# Changing a minibinder against a Bacteroidota endo-arabinase

Target, a Bacteroidota endo-arabinase: MKKIFFLLLFSVSIGFAQSEEEAIIALLEKESATWRSGDIKAHADCWSIKPYSRILVSTQQGNSIDVPPAIMLNPPANMMGNGGTSKNSNYKMNINGANAWVSHDEESTTQEGITSYTYELRILEKIDGEWKLVGQSIHPRKIE

Starting binder, 65 residues: SKEEREKEFFRLLQSALDKYGAFVERAVESGKVDEEERKRLNEELRKIAKKFADNFFVKIHFKLN

Predicted complex (target, then binder):
Amino acid sequence: MKKIFFLLLFSVSIGFAQSEEEAIIALLEKESATWRSGDIKAHADCWSIKPYSRILVSTQQGNSIDVPPAIMLNPPANMMGNGGTSKNSNYKMNINGANAWVSHDEESTTQEGITSYTYELRILEKIDGEWKLVGQSIHPRKIE
Amino acid sequence: SKEEREKEFFRLLQSALDKYGAFVERAVESGKVDEEERKRLNEELRKIAKKFADNFFVKIHFKLN
Repeated sequence: MKKIFFLLLFSVSIGFAQSEEEAIIALLEKESATWRSGDIKAHADCWSIKPYSRILVSTQQGNSIDVPPAIMLNPPANMMGNGGTSKNSNYKMNINGANAWVSHDEESTTQEGITSYTYELRILEKIDGEWKLVGQSIHPRKIE
Repeated sequence: SKEEREKEFFRLLQSALDKYGAFVERAVESGKVDEEERKRLNEELRKIAKKFADNFFVKIHFKLN
């Protein structure tokens, strides 16, 4: 009886973690896809901008850009895509209650066919039952 | 020099992004979007990207057309 109860609790915990992981992946893929498609509202819905939010971008030339996070709420249309695709892979994440940090790879292809390859670090919080981005760091990666 | 052009590019880009960020914050606070100002700020970003295309990061890629 006690062993069966313990196994049941363990199974529930595993299922809960998988559900949260799937929800986070879906959010990140939605954010990447809507950035490329140029869907301003759907992209903004992926974010919850906080006073501590940071969006940091490294360039191939070794420079850094400190992107004001508020931009994610109404991005310049000419910075977003207007078609094109993204592919996220190699997820690694740590979920602790309503907080998560996630890394993944991204291949981002513009409608013009130009592809970039990045390492992404994503910081998320669960707000009103939904995962939202609160911070991001983007790093170019070399493709051999 | 190439290094001086690169410094100028990132200075201009950072300044233009800061202006756009401030515009979005004002729009959120007021509940209204000044589309003429948005257009001007978008054009500033586009001109910077076009002038310095060899420094542009593709994921944050300005549509040049």

The site centred on the target's Thr59 to Asn82, running from strands (Thr59, Ile65, Asp66) into short helices and loops (Ile71, Pro76, Asn78, Met79). The binder met it with three helices and its C-terminal loop. All structures and binding effects here were computed rather than measured. Each round changed the template, meaning the best design so far.

## Round 1: L17N

In silico, the L17N variant's affinity fell far below the template's. Leu17, in the binder's first helix, had packed against the target's Ile71 and Met79. With asparagine, no reliable bound structure emerged. A short amide was presumably a poor partner for those greasy side chains.

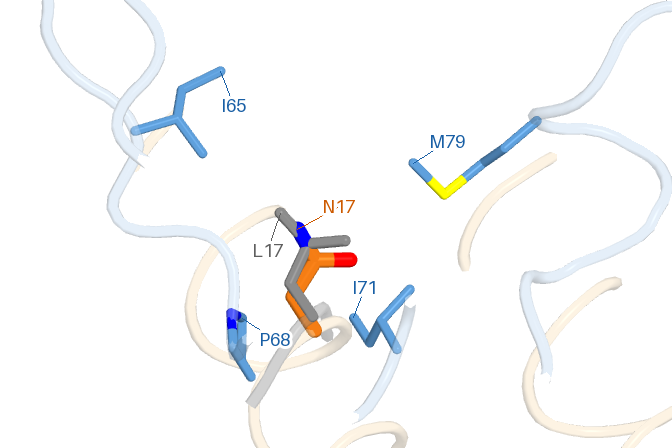
L17N overlaid on the template's pose near target Ile71 and Met79, with the old side chain gray, the new one orange and target residues blue. These views use one predicted model apiece and draw its polar contacts as dashes; only those that persist from model to model count as bonds in the text.

## Round 2: D18F

Per the model, D18F probably impaired recognition of the target severely. Asp18, in the first helix, had only grazed the target's Asp66 and Pro68, yet the variant could not be placed with confidence. The ring may have been too bulky for this edge, though such light contacts did not establish a cause.

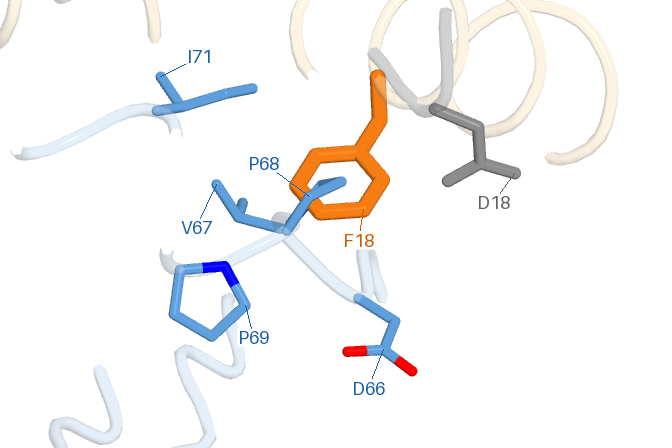
D18F overlaid on the template's pose beside target Asp66 and Pro68.

## Round 3: L45Q

L45Q likely made the binder much looser, according to the prediction. Leu45, in the second helix, had rested on the target's Pro76, and glutamine left the binding position uncertain. A proline ring offers a nonpolar surface, which probably suited leucine better than an amide.

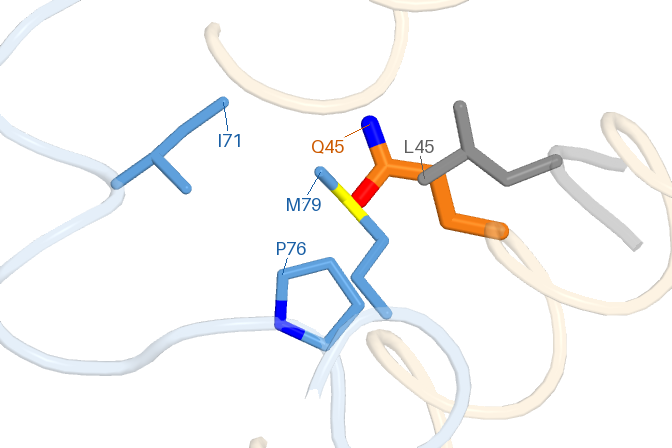
L45Q overlaid on the template's pose near target Pro76 and Met79.

## Round 4: L17D

For this binder, L17D was predicted to hinder binding greatly. No dependable complex formed once aspartate replaced the leucine lying against the target's Ile71 and Met79. Burying a charge there would mean stripping away its water with little in return.

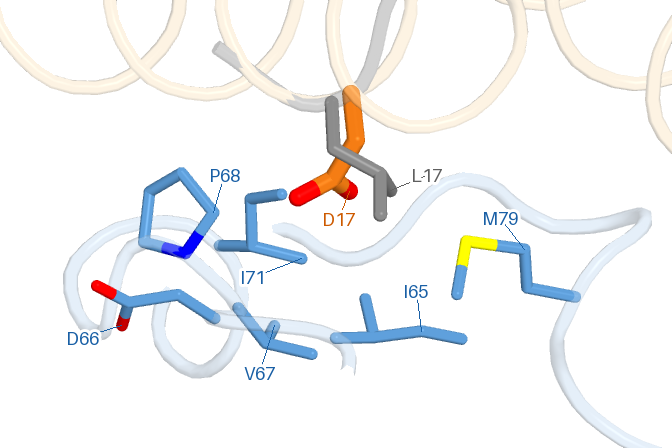
L17D overlaid on the template's pose near target Ile71 and Met79.

## Round 5: E6H

In silico, the E6H variant's affinity declined relative to the template. Glu6, early in the first helix, had brushed the target's Gln61, while histidine found no lasting partner. The binder shifted: its Lys63 gained contacts with the target's Glu31 and Trp35, but its Leu45 left Pro76 and its Lys59 lost backbone hydrogen bonds to Trp35 and Arg36. That rearrangement may have mattered more than the faint local contact.

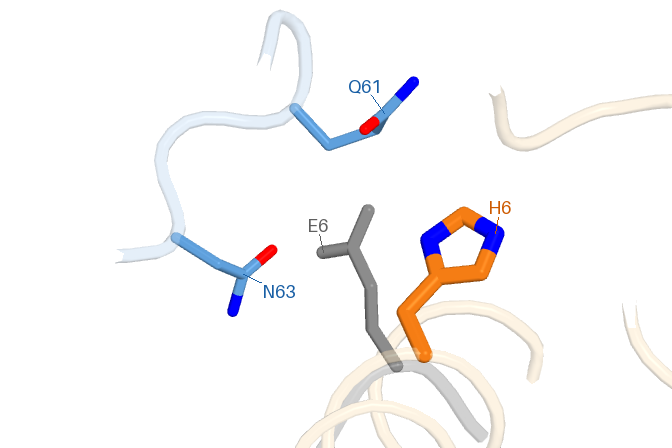
E6H beside target Gln61 and Asn63.

## Round 6: R46V

Per the model, R46V probably left recognition intact. In the second helix, valine packed against the target's Asn78 as arginine had, suggesting that neither length nor charge was needed. Elsewhere, the binder's Val58 gained packing on Thr59 and its Lys59 lost the bond to Trp35. The template kept arginine.

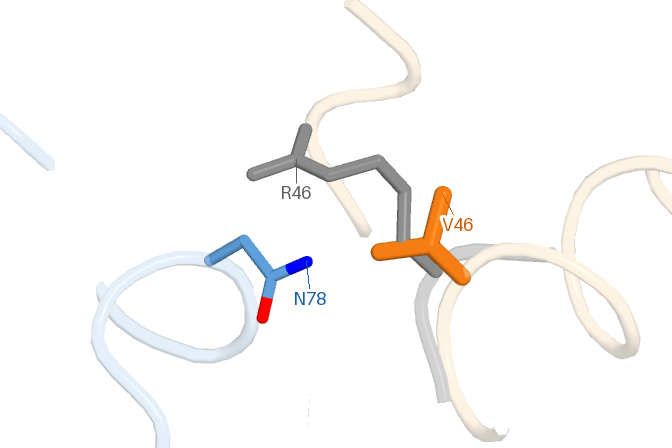
R46V next to target Asn78.

## Round 7: L17Q

L17Q likely gave a far looser binder in the model. Again, giving up leucine's packing on the target's Ile71 and Met79 left no trustworthy complex. Asparagine, aspartate and the longer glutamine had all fared alike, pointing to polarity rather than reach as the problem.

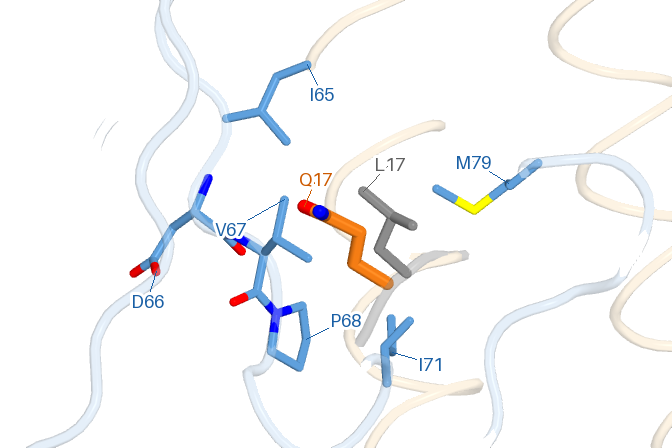
L17Q overlaid on the template's pose near target Ile71 and Met79.

## Round 8: I60Y

For this binder, I60Y was predicted to be binding-neutral. Ile60, in the third helix, had packed on the target's Met79, whereas tyrosine held no consistent contact. The binder's Lys63 also stopped packing on Asn78. Those contacts were apparently dispensable in this variant, but the change was not kept.

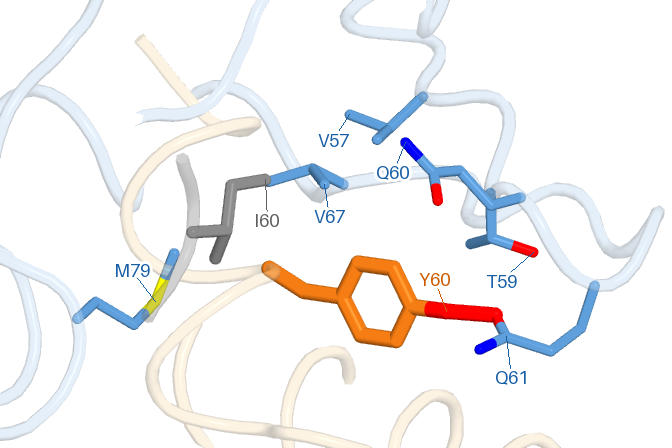
I60Y among target Thr59, Gln61 and Met79.

## Round 9: V58L

In silico, the V58L variant's affinity was on par with the template's. Val58, in the third helix, had skimmed the target's Ser116, and leucine made no stable contact. The binder's Ile60 picked up Ser116, while its Lys59 lost hydrogen bonds to Trp35 and Arg36 and a salt bridge to Glu106. Position 58 looked peripheral, and valine stayed.

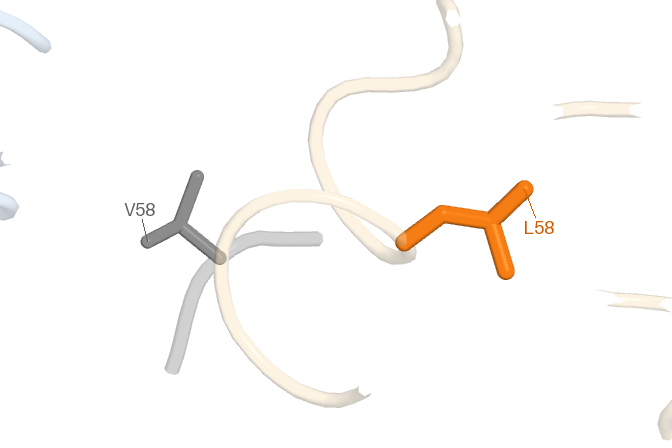
V58L with the template overlaid on the new pose and no target residue near enough to draw.

## Round 10: V28Y

Per the model, V28Y probably did major harm to recognition. Val28, in the first helix, had lightly touched the target's Leu73. With tyrosine, the binder had no well-defined placement. The large ring may have crowded the target or the binder's own helices, but the contacts could not settle that.

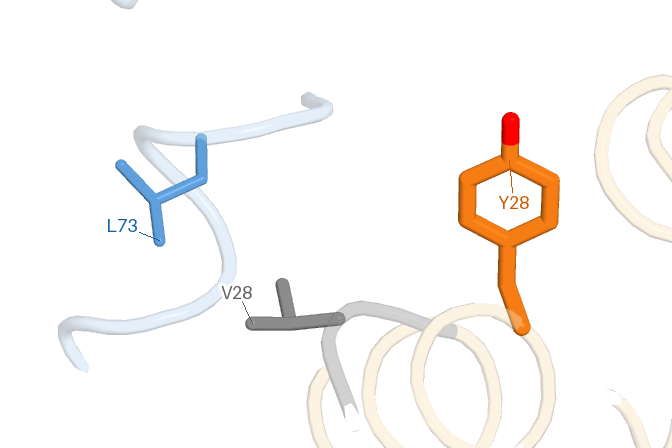
V28Y overlaid on the template's pose near target Leu73.

## Round 11: K59R

K59R likely made the binder tighter, going by the prediction, and became the new template. Lys59, in the third helix, had made backbone hydrogen bonds to the target's Trp35 and Arg36, packed on Glu106 and Thr118, and formed salt bridges with Glu106 and Glu120. It had also sat near the like-charged Arg122. Arginine traded all of this for packing on Ile114.

Nearby, the binder's Asn55 gained a hydrogen bond to the target's Gln61, and its Phe56 packed on Gln60. Its Ile60 left Met79 and made a backbone hydrogen bond to Arg36. Since the change preserved charge, the benefit plausibly came from reseating this segment, perhaps helped by escaping Arg122.

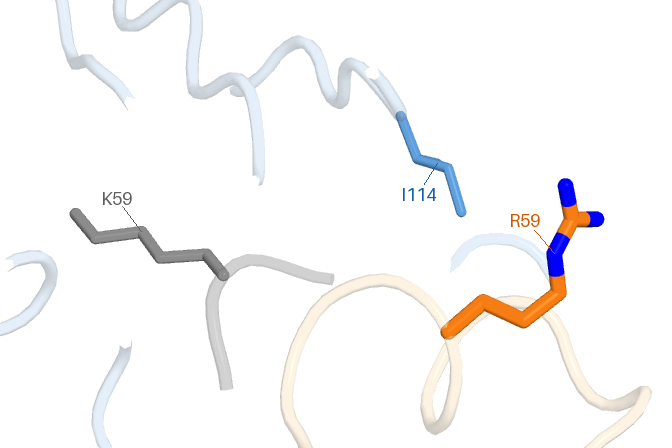
K59R beside target Ile114, with the template overlaid on the new pose.

## Round 12: F56P

For this binder, F56P was predicted to help binding, and it joined K59R in the template. Phe56 had packed on the target's Gln60 and Ile114, while proline merely brushed Gln61. The binder's Leu17 also lost Met79, and its Ile60 lost Arg36 and Ile114. These losses did not explain the gain. One possibility is that proline, which often suits a helix's first turn, steadied the start of the third helix.

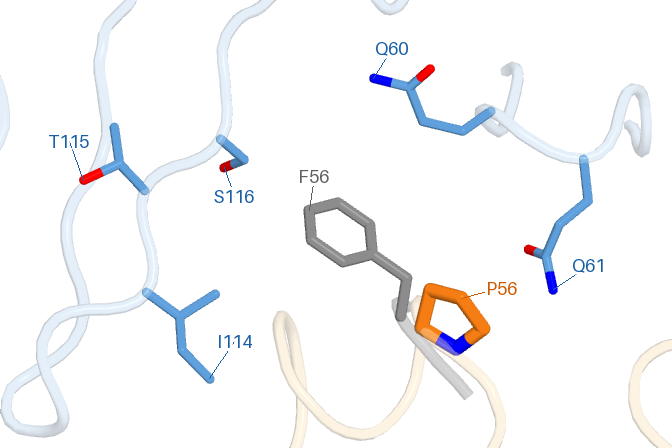
F56P near target Gln60, Gln61 and Ile114.

## Round 13: N42L

In silico, the N42L variant's affinity matched the template's. Asn42, in the second helix, had packed on the target's Pro76, hydrogen-bonded to Ala77's backbone and used its own backbone to bond with Asn78. Leucine retained only the packing. The binder's Tyr20 also lost Pro75, but new contacts from its Pro56 to Gln61 and its Lys63 to Gly81 may have compensated. Asparagine stayed.

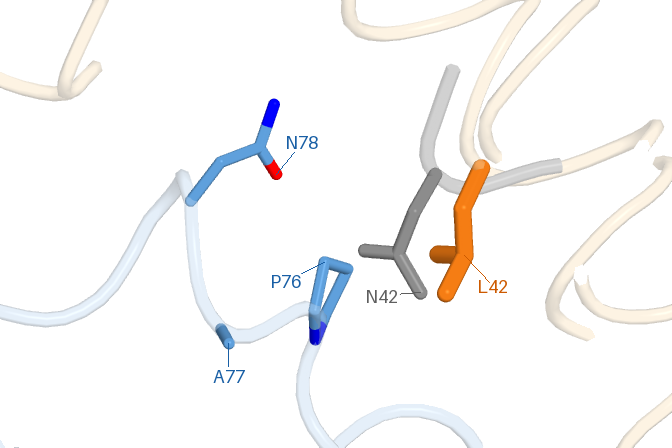
N42L against target Pro76, Ala77 and Asn78.

## Round 14: R38Q

Per the model, R38Q probably left recognition unchanged. Arg38, in the second helix, had hydrogen-bonded to the target's Asn74, which the shorter glutamine hardly reached. The bond from the binder's Asn42 to Ala77 also disappeared. Both bonds seemed expendable, perhaps because water could replace them. The change was not adopted.

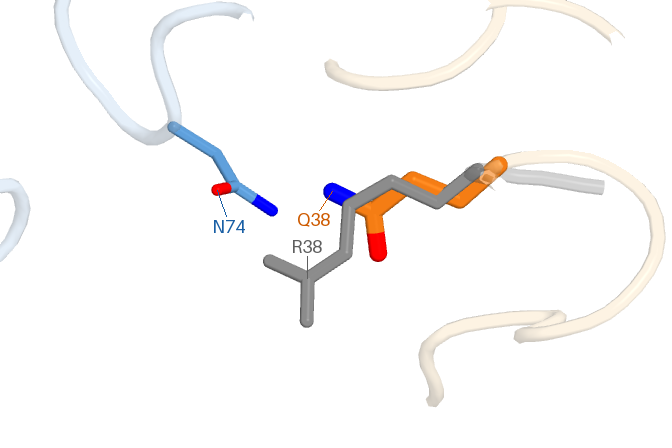
R38Q near target Asn74.

## Round 15: K63G

K63G likely loosened binding in the model. Lys63, in the binder's C-terminal loop, had lain along the target's Asn78, Met80, Gly81 and Asn82, hydrogen-bonded to Ala77's backbone and paired backbone to backbone with Asn78. Glycine kept only that backbone pairing, and the binder's Asn42 lost Ala77. The side chain therefore appeared to contribute grip of its own.

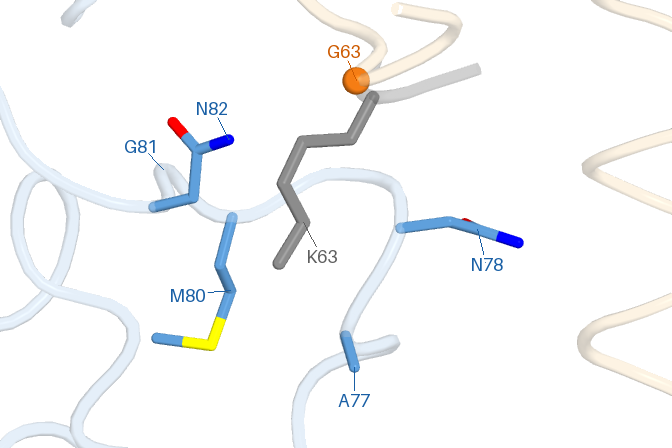
K63G beside target Ala77, Asn78 and Met80 to Asn82.

## Round 16: F62Y

For this binder, F62Y was computed to be binding-neutral. In the same loop, tyrosine preserved phenylalanine's packing on the target's Met79 and added Asn78. The binder's Lys63 gained hydrogen bonds to Asn78 and Gly81, while its Asn42 lost those to Ala77 and Asn78. Either ring seemed to suit the methionine, and phenylalanine stayed.

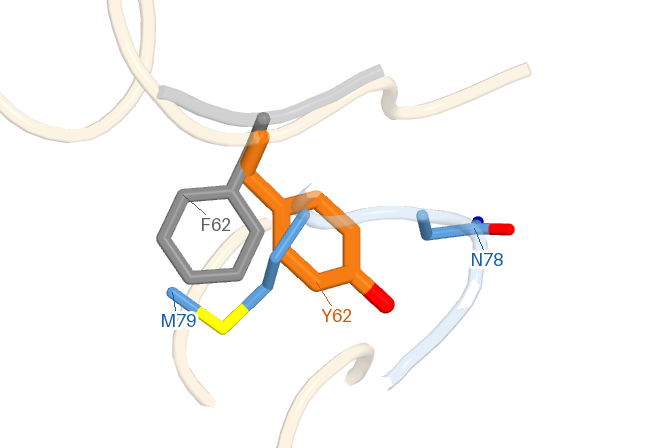
F62Y against target Asn78 and Met79.

## Round 17: K63L

In silico, the K63L variant's affinity dropped sharply relative to the template. Leucine only grazed the target's Met79, losing lysine's contacts, including the backbone pairing that glycine had kept. The binder's Asn42 lost Ala77, and its Glu6 and Asn55 lost Gln61. Both replacements lacked lysine's reach and polar tip, and leucine's branched bulk may also have displaced the loop.

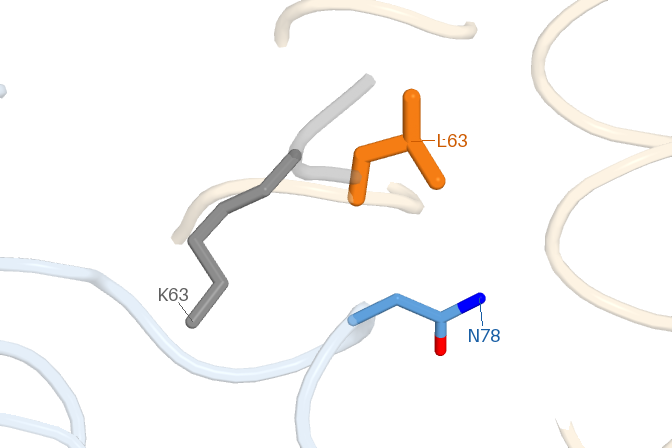
K63L near target Asn78, with the template overlaid on the new pose.

## The resulting design

The best design carried K59R and F56P. It was predicted to bind far better than the start, with a confidently modelled interface.

Final sequence: SKEEREKEFFRLLQSALDKYGAFVERAVESGKVDEEERKRLNEELRKIAKKFADNPFVRIHFKLN

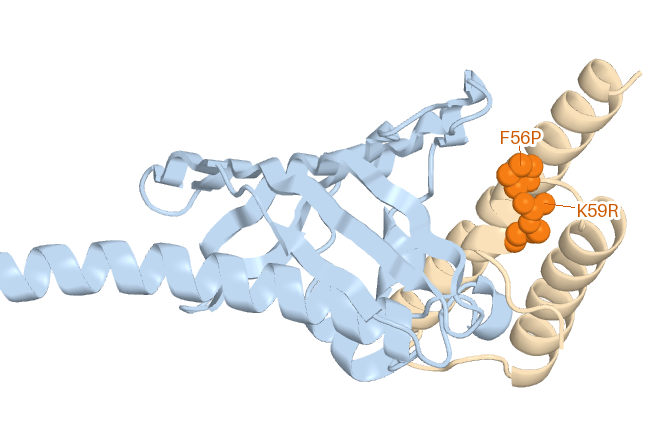
The whole final complex, with the target pale blue, the binder pale orange and the changed side chains as orange spheres.

## What this target wants

The predictions favor nonpolar side chains at the centre: binder Leu17 against the target's Ile71, and Leu45 against Pro76 and Met79. Binder Phe10 and Phe57 covered the target's Thr59 and Ile65, Tyr20 covered Ile71, Pro75 and Pro76, and Gln14 bonded to Asp66's backbone, although none of these positions was varied.

In the binder's tail, the models favor a long side chain with a polar tip at 63, here lysine along the target's Ala77 to Asn82, and accept either phenylalanine or tyrosine at 62. They prefer arginine at 59 and, alongside it, proline at 56, probably for how these position the third helix. Binder positions 38, 42, 46, 58 and 60 each tolerated the one substitution tried.

The predictions argue against polar residues at binder positions 17 and 45, bulky aromatics at 18 and 28, histidine at 6, and glycine or leucine at 63.